# Side-chain swaps in a minibinder against a phage DUF5675 protein

The target is a DUF5675 domain-containing protein from an uncultured Caudovirales phage, and the sequence used here may represent one domain of it. The binding site lies mainly on strands, with adjoining loops, and presents a mixture of aromatic, aliphatic and charged side chains.

Target sequence: MKDVYLFRILMEFNQSLGSLSCCGDKEVNVFKTLELGWHDNQKNISCIPSGAYKCRWTKSPLFSVNAGVDVYTYELLSVPDRGGIRIHSANYYTQLKGCIALGDAHKDINADAELDVIHSGDSVKKFAQLMEYRDFLLHII

Starting minibinder, 64 residues: QKRDLLFIREIFALFILFKKSVKKNKNSEEVKKQFKKQFKKLAKQNGAENKEVEKLMKAMLKLL

Modelled complex:
Amino acid sequence: MKDVYLFRILMEFNQSLGSLSCCGDKEVNVFKTLELGWHDNQKNISCIPSGAYKCRWTKSPLFSVNAGVDVYTYELLSVPDRGGIRIHSANYYTQLKGCIALGDAHKDINADAELDVIHSGDSVKKFAQLMEYRDFLLHII
Amino acid sequence: QKRDLLFIREIFALFILFKKSVKKNKNSEEVKKQFKKQFKKLAKQNGAENKEVEKLMKAMLKLL
Repeated sequence: MKDVYLFRILMEFNQSLGSLSCCGDKEVNVFKTLELGWHDNQKNISCIPSGAYKCRWTKSPLFSVNAGVDVYTYELLSVPDRGGIRIHSANYYTQLKGCIALGDAHKDINADAELDVIHSGDSVKKFAQLMEYRDFLLHII
Repeated sequence: QKRDLLFIREIFALFILFKKSVKKNKNSEEVKKQFKKQFKKLAKQNGAENKEVEKLMKAMLKLL
């Protein structure tokens, strides 16, 4: 099972900026992350606790209903007091309720002085392909 | 500045990861090449392309 590392580089009140790194057989791949700020693991308000989480490619009921087709993302398993925590596409912290957004850079794209993530859809797709849709262990540090 | 802080912390996180990769991988020259590539990408993204940063990169490559 592959090991993936999320370093929470800058934790602010509203959001946490980080990097997600995975070592493939051929190369190291680095993605940028966006999460909510830390607020005592409160549902819909906080990022999740640091630690190690098994991640599995599962169907998202919410995204599947919204899209009208089956939508799969990686889900973090066994998160204390939380369910449905996923690695998915988003650009802004206001779109998150505890999930982890991926991109390929941090950039302020809506002129609010908060750094965002960009190219999130492509990044999530690339990341899932790199993991071969298999289980992996996510270390949040 | 926020950009400088992100750059420094990301570079050290990257170094830790590549240090583990060199220990596990027999092709250390390819790992060092990839580190150099990622380092330069981060420096560009954060407006940190200068002589002192290049010295840091070279020092980190020697420690890998």

All structures and binding outcomes described here come from computational prediction, not from measurement.

The starting binder meets the target mostly through helix 1, while helix 2 adds hydrogen bonds to the target backbone. Each mutant makes one swap in the running best, initially the starting design, and is compared with it.

## Helix 1 opposite target F7, I9 and K32

If A13G is introduced, the predicted result is impaired binding. Binder A13, in helix 1, rests its methyl group against target F7, and with glycine the binder cannot be placed reliably on the target. Glycine removes that methyl group and makes the backbone more flexible, either of which could unsettle the helix. Alanine stays.

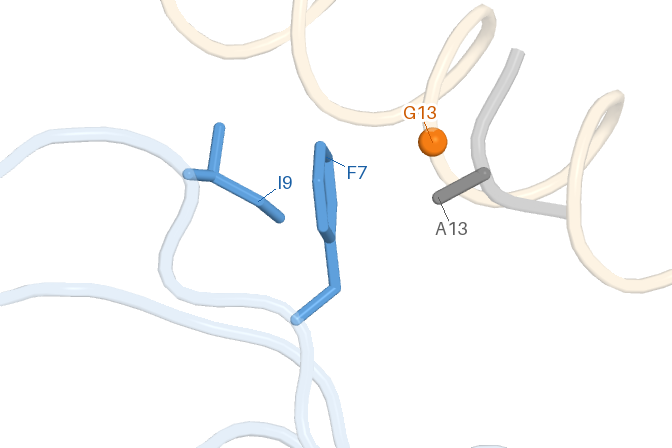
A13G is shown with target F7 and I9, with the old side chain in gray, the new one in orange and target residues in blue. Each close-up shows one of several predicted models, with close polar atoms joined by dashes; the description keeps to bonds found in a majority of the models.

After E10Q, the binder is expected to hold the target more loosely than the running best does. Binder E10, about a turn from A13, lies against target I9 and forms a salt bridge with target K32. The mutant has no dependable bound arrangement. Glutamine keeps nearly the same shape as glutamate but is neutral, so the missing negative charge is the likely cause.

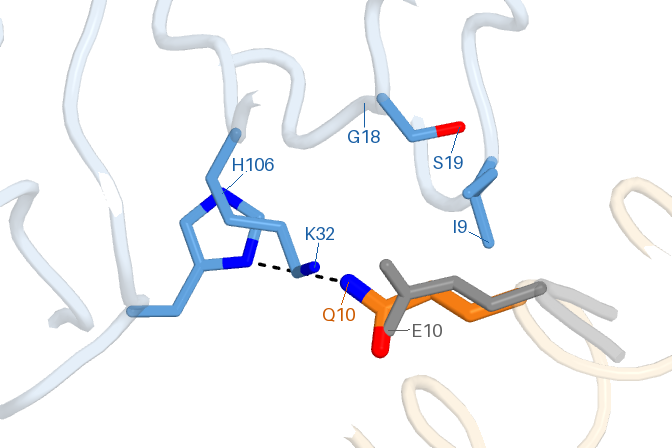
E10Q is shown with target I9, G18, S19, K32 and H106.

In the prediction, E10H seems to hurt binding. The position of the binder again becomes uncertain, so no contacts can be assigned to the histidine. Its ring can form hydrogen bonds but offers target K32 no negative charge, which fits the result for glutamine. E10 is retained.

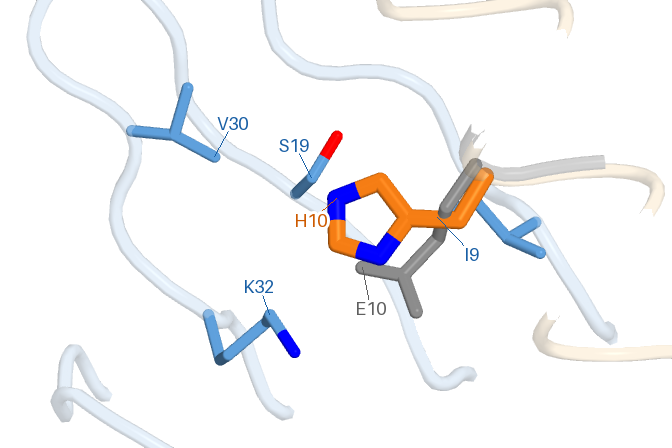
E10H is shown with target I9, S19, V30 and K32.

Mutant A13P is predicted to be affinity-lowering. The alanine contact with target F7 gives way to a complex too uncertain to interpret. Proline lacks the backbone NH needed for helical hydrogen bonding and tends to kink a helix. Together with the glycine result, this suggests that the binder needs a regular helix where it crosses target F7. The starting design remains the running best.

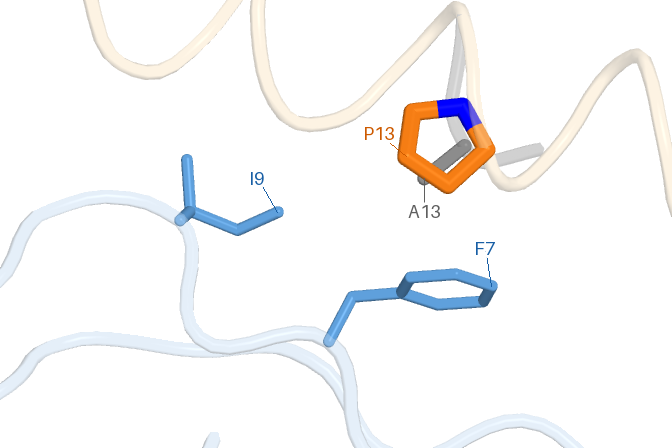
A13P is shown with target F7 and I9.

## Helix 1 and the following loop, around target C23

If L17F is introduced, the computed verdict is a large improvement in binding. Binder L17, a turn beyond A13, touches target Y5 and C23. Phenylalanine keeps the Y5 contact and, in place of C23, reaches target F7, S21, C22 and V28. Binder V22 also gains a contact with target V28. The broad, flat ring probably covers this largely nonpolar patch more completely than leucine can, and it has aromatic neighbours in target Y5 and F7. L17F is carried forward.

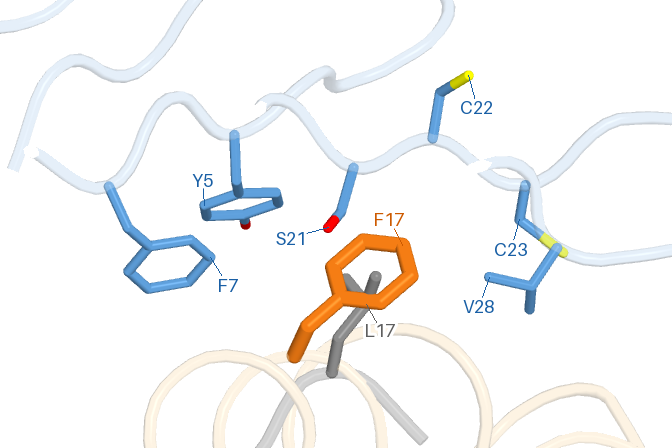
L17F is shown with target Y5, F7, S21, C22, C23 and V28.

After K26R, the modelled binder holds the target about as tightly as the running best does. Binder K26, in the loop after helix 1, donates a hydrogen bond to the backbone of target D25. Arginine keeps the positive charge but only grazes target C23, G24, D25 and K26. The hydrogen bond therefore appears to contribute little, and the swap is not adopted.

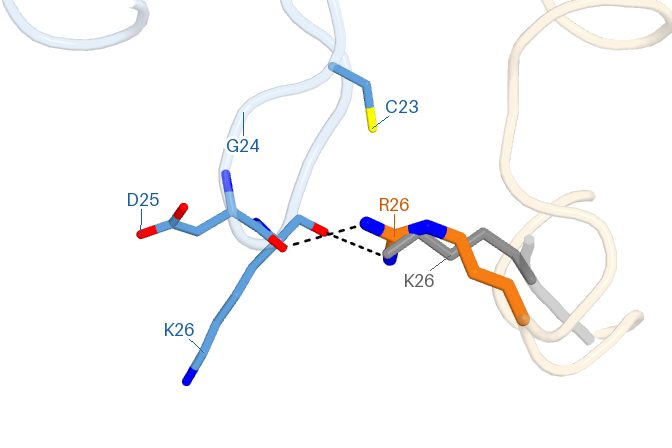
Binder K26R is shown with target C23, G24, D25 and K26.

## Both helices along the target strands

Q45E appears binding-neutral in the prediction. Binder Q45, in helix 2, forms hydrogen bonds with target K32 and the backbone of target D104. Glutamate replaces these with a salt bridge to K32. The new charge pair may simply offset the lost hydrogen bonds, and Q45 stays.

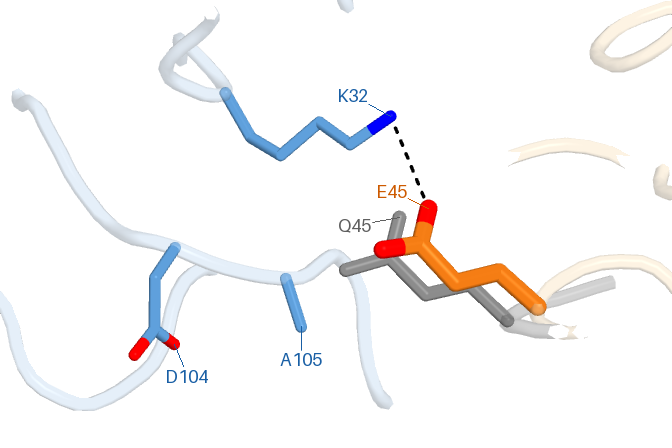
Q45E is shown with target K32, D104 and A105.

Mutant I16R is computed to be affinity-preserving. Binder I16, in helix 1, leans on target F7, and arginine maintains that contact while also reaching target I141. The aliphatic stem of arginine can plausibly stand in for isoleucine, but the extra reach brings no evident benefit. The running best keeps I16.

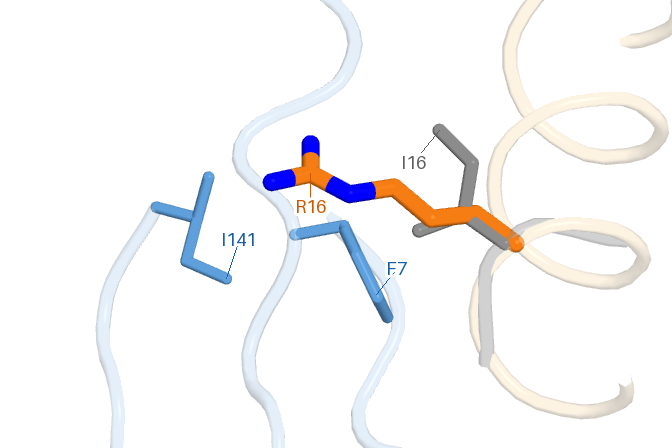
I16R is shown with target F7 and I141.

If F17Q is introduced, the expected result is severely impaired binding. The ring of binder F17 spans target Y5, F7, S21, C22 and V28, whereas the glutamine mutant finds no well-defined placement. An amide offers less nonpolar surface and is costly to bury without hydrogen-bond partners. Phenylalanine thus outperforms both leucine and glutamine, consistent with a patch that rewards a large hydrophobic ring. F17 is retained.

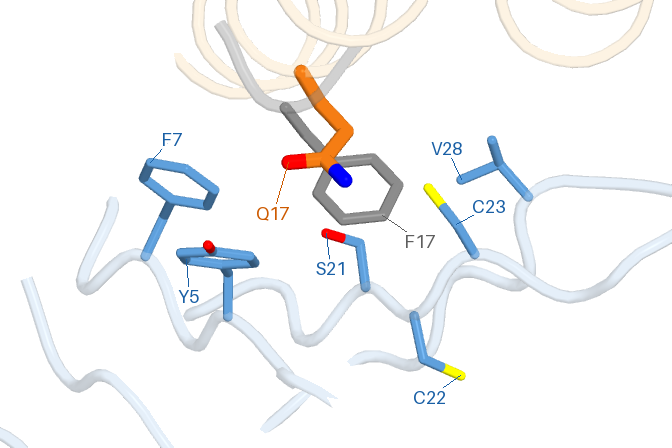
F17Q is shown with target Y5, F7, S21, C22, C23 and V28.

## Helix 2 beside target E27 and V28

After Q38A, the binder is predicted to grip the target about as firmly as the running best does. Binder Q38 forms a hydrogen bond with the backbone of target V28 and lies against target V28 and V30. Alanine makes no persistent contact, and target V28 also loses its packing with binder V22 and its backbone hydrogen bond with binder Q34. The contacts do not explain why these losses cost so little. The swap is not kept.

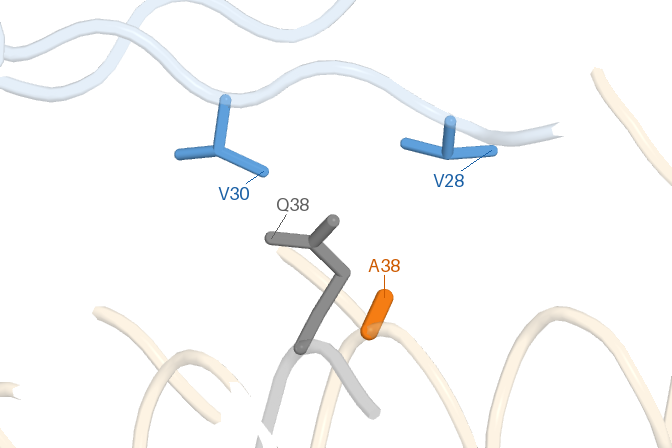
Q38A is shown with target V28 and V30.

As modelled, K37M seems to leave binding unchanged. Binder K37 forms a salt bridge with target E27, while methionine has no lasting contact with the target. Salt bridges open to water often yield little net energy, because each charge is already well solvated, and that may apply here.

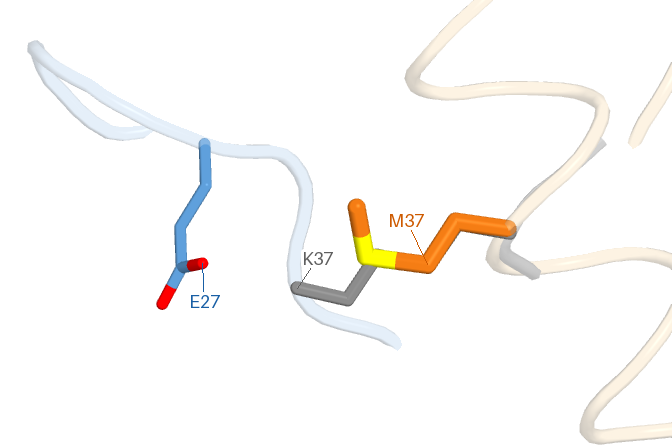
K37M is shown with target E27.

Mutant K37L is classed by the prediction as affinity-preserving. Leucine likewise gives up the salt bridge to target E27 and finds no stable partner. Both hydrophobic replacements suggest that this charge pair is dispensable and that no useful nonpolar surface is within easy reach. Neither is carried forward.

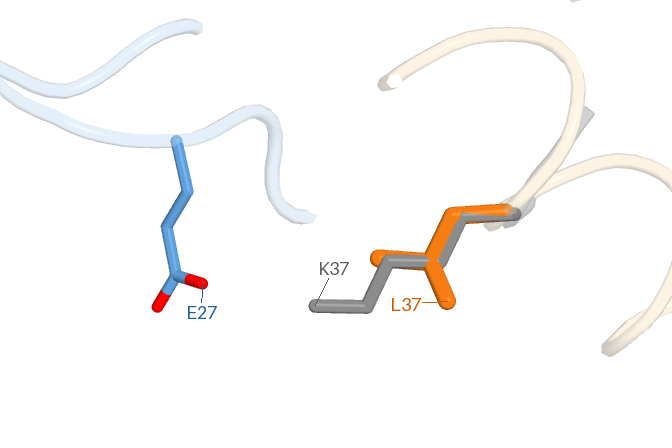
K37L is shown with target E27.

## Helix 1 around target I9

If E10K is introduced, the predicted verdict is a large impairment of binding. In the running best, binder E10 still touches target I9 and pairs with target K32, but the lysine mutant cannot be positioned with confidence. Reversing the charge removes the attraction and would put like charges close together. Glutamine, histidine and lysine all lack the carboxylate and all fare worse, which points to a need for negative charge here. E10 stays.

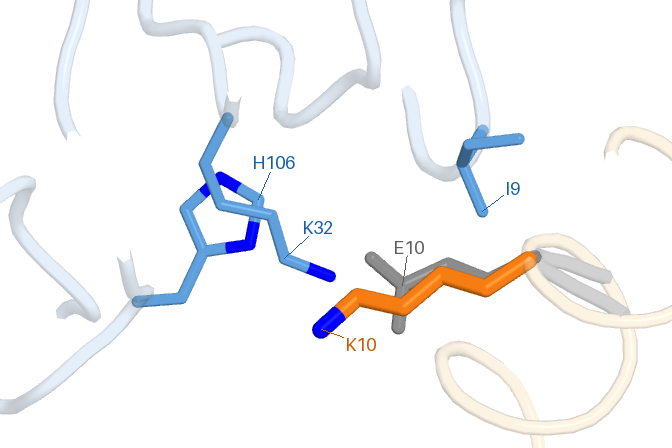
E10K, laid onto the pose of the earlier design, is shown with target I9, K32 and H106.

After R9G, the binder is expected to hold the target more tightly than the running best does. Binder R9 lies against target I9 and forms a hydrogen bond with its backbone, whereas glycine only brushes that residue. The contacts do not account for the gain, and glycine usually destabilizes a helix. Ordering and partly desolvating the long arginine may cost more than its contacts return, but no other swap at this position tests that idea. R9G joins L17F in the running best.

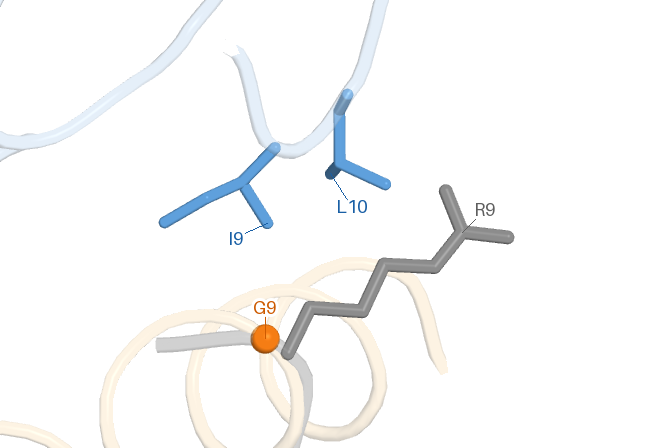
R9G is shown with target I9 and L10.

## Both helices around target V28

In the prediction, Q34L seems to help binding. Binder Q34, in helix 2, touches target E27 and forms a hydrogen bond with the backbone of target V28. Leucine instead makes a nonpolar contact with V28, which binder F17 also touches.

The surrounding interface adjusts. Binder F17 and V22 gain contacts with target C23, and binder K26 gains a hydrogen bond to the backbone of target G24. Meanwhile, binder K37 loses its salt bridge with target E27, and binder Q45 loses its hydrogen bond to the backbone of target D104. A more continuous hydrophobic cluster around target C23 and V28 probably outweighs these polar losses. Q34L is carried forward.

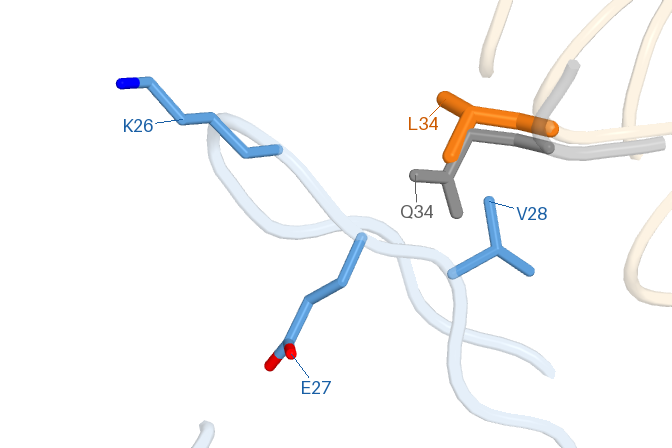
Q34L is shown with target K26, E27 and V28.

Mutant S21M is predicted to be affinity-lowering. Binder S21, late in helix 1, sits against target Y5, while the longer methionine contacts target V28 instead. Binder K24 gains a salt bridge with target D3, but binder V22 leaves target C23, and binder K26 loses its hydrogen bonds to the backbone of target G24 and D25. Methionine may crowd an already occupied region and shift the end of the helix. Serine stays.

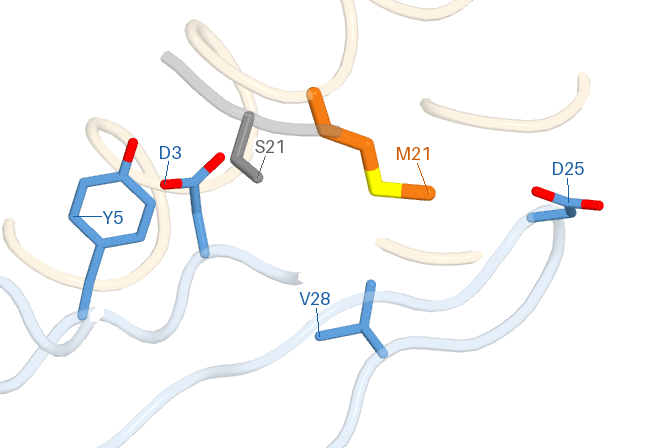
Binder S21M is shown with target D3, Y5, D25 and V28.

## Helix 2 beside target K32

If Q45E is introduced into the running best, which now includes R9G and Q34L, the computed verdict is essentially no change in binding. Binder Q45 here has only its hydrogen bond to target K32, which glutamate converts to a salt bridge. No backbone bond is sacrificed this time, so a simple trade-off cannot explain both Q45E results. More plausibly, target K32 is already paired with binder E10 and gains little from another carboxylate. The swap is not adopted.

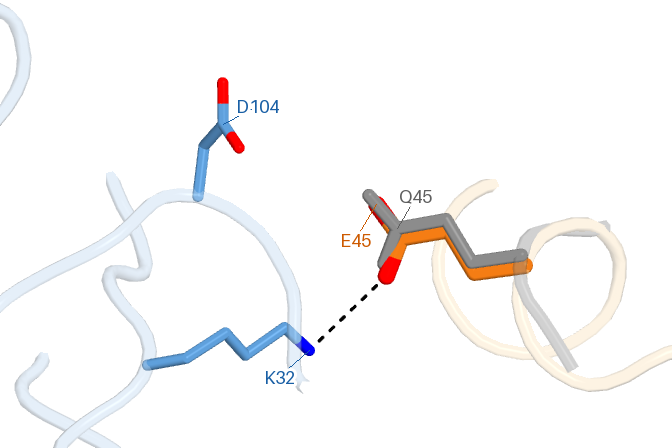
Q45E is shown with target K32 and D104.

## The complete interface

The best design overall carries R9G, L17F and Q34L. It is predicted to bind far better than the starting design, and its interface is modelled with confidence.

Final sequence: QKRDLLFIGEIFALFIFFKKSVKKNKNSEEVKKLFKKQFKKLAKQNGAENKEVEKLMKAMLKLL

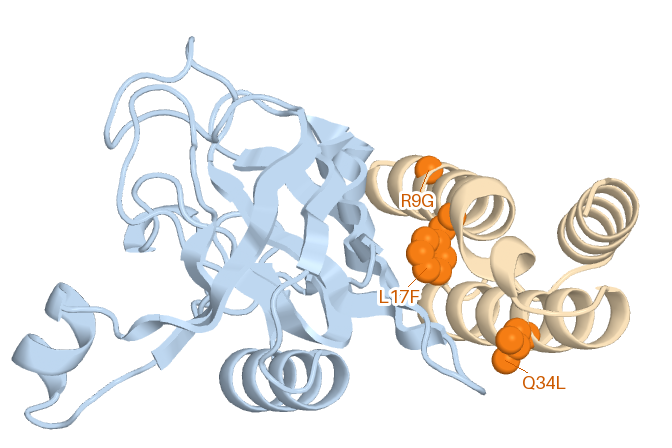
The final complex is shown with the target in pale blue, the binder in pale orange and the side chains that differ from the start as orange spheres.

## What the target wants from a binder

The predictions favor a helix laid along the target strands and secured by a hydrophobic anchor and a specific charge pair. Binder position 17 does best with phenylalanine, whose ring covers target Y5, F7, S21, C22, C23 and V28. Position 10 calls for a negative charge, supplied by glutamate, opposite target K32. Between them, position 13 suits a small, helix-forming alanine against target F7. Leucine at binder position 34 extends the nonpolar packing on target V28, and glycine is preferred to arginine at position 9 for reasons that remain unclear. Binder K2, R3 and L6 also contact the target, but their importance is untested.

Binder positions 16, 26, 37, 38 and 45 tolerate the swaps tried, with little change in predicted binding even when hydrogen bonds or salt bridges come and go. The predictions argue against removing or reversing the charge at position 10, placing glycine or proline at 13, exchanging the ring at 17 for a polar amide, and enlarging the serine at 21 to methionine.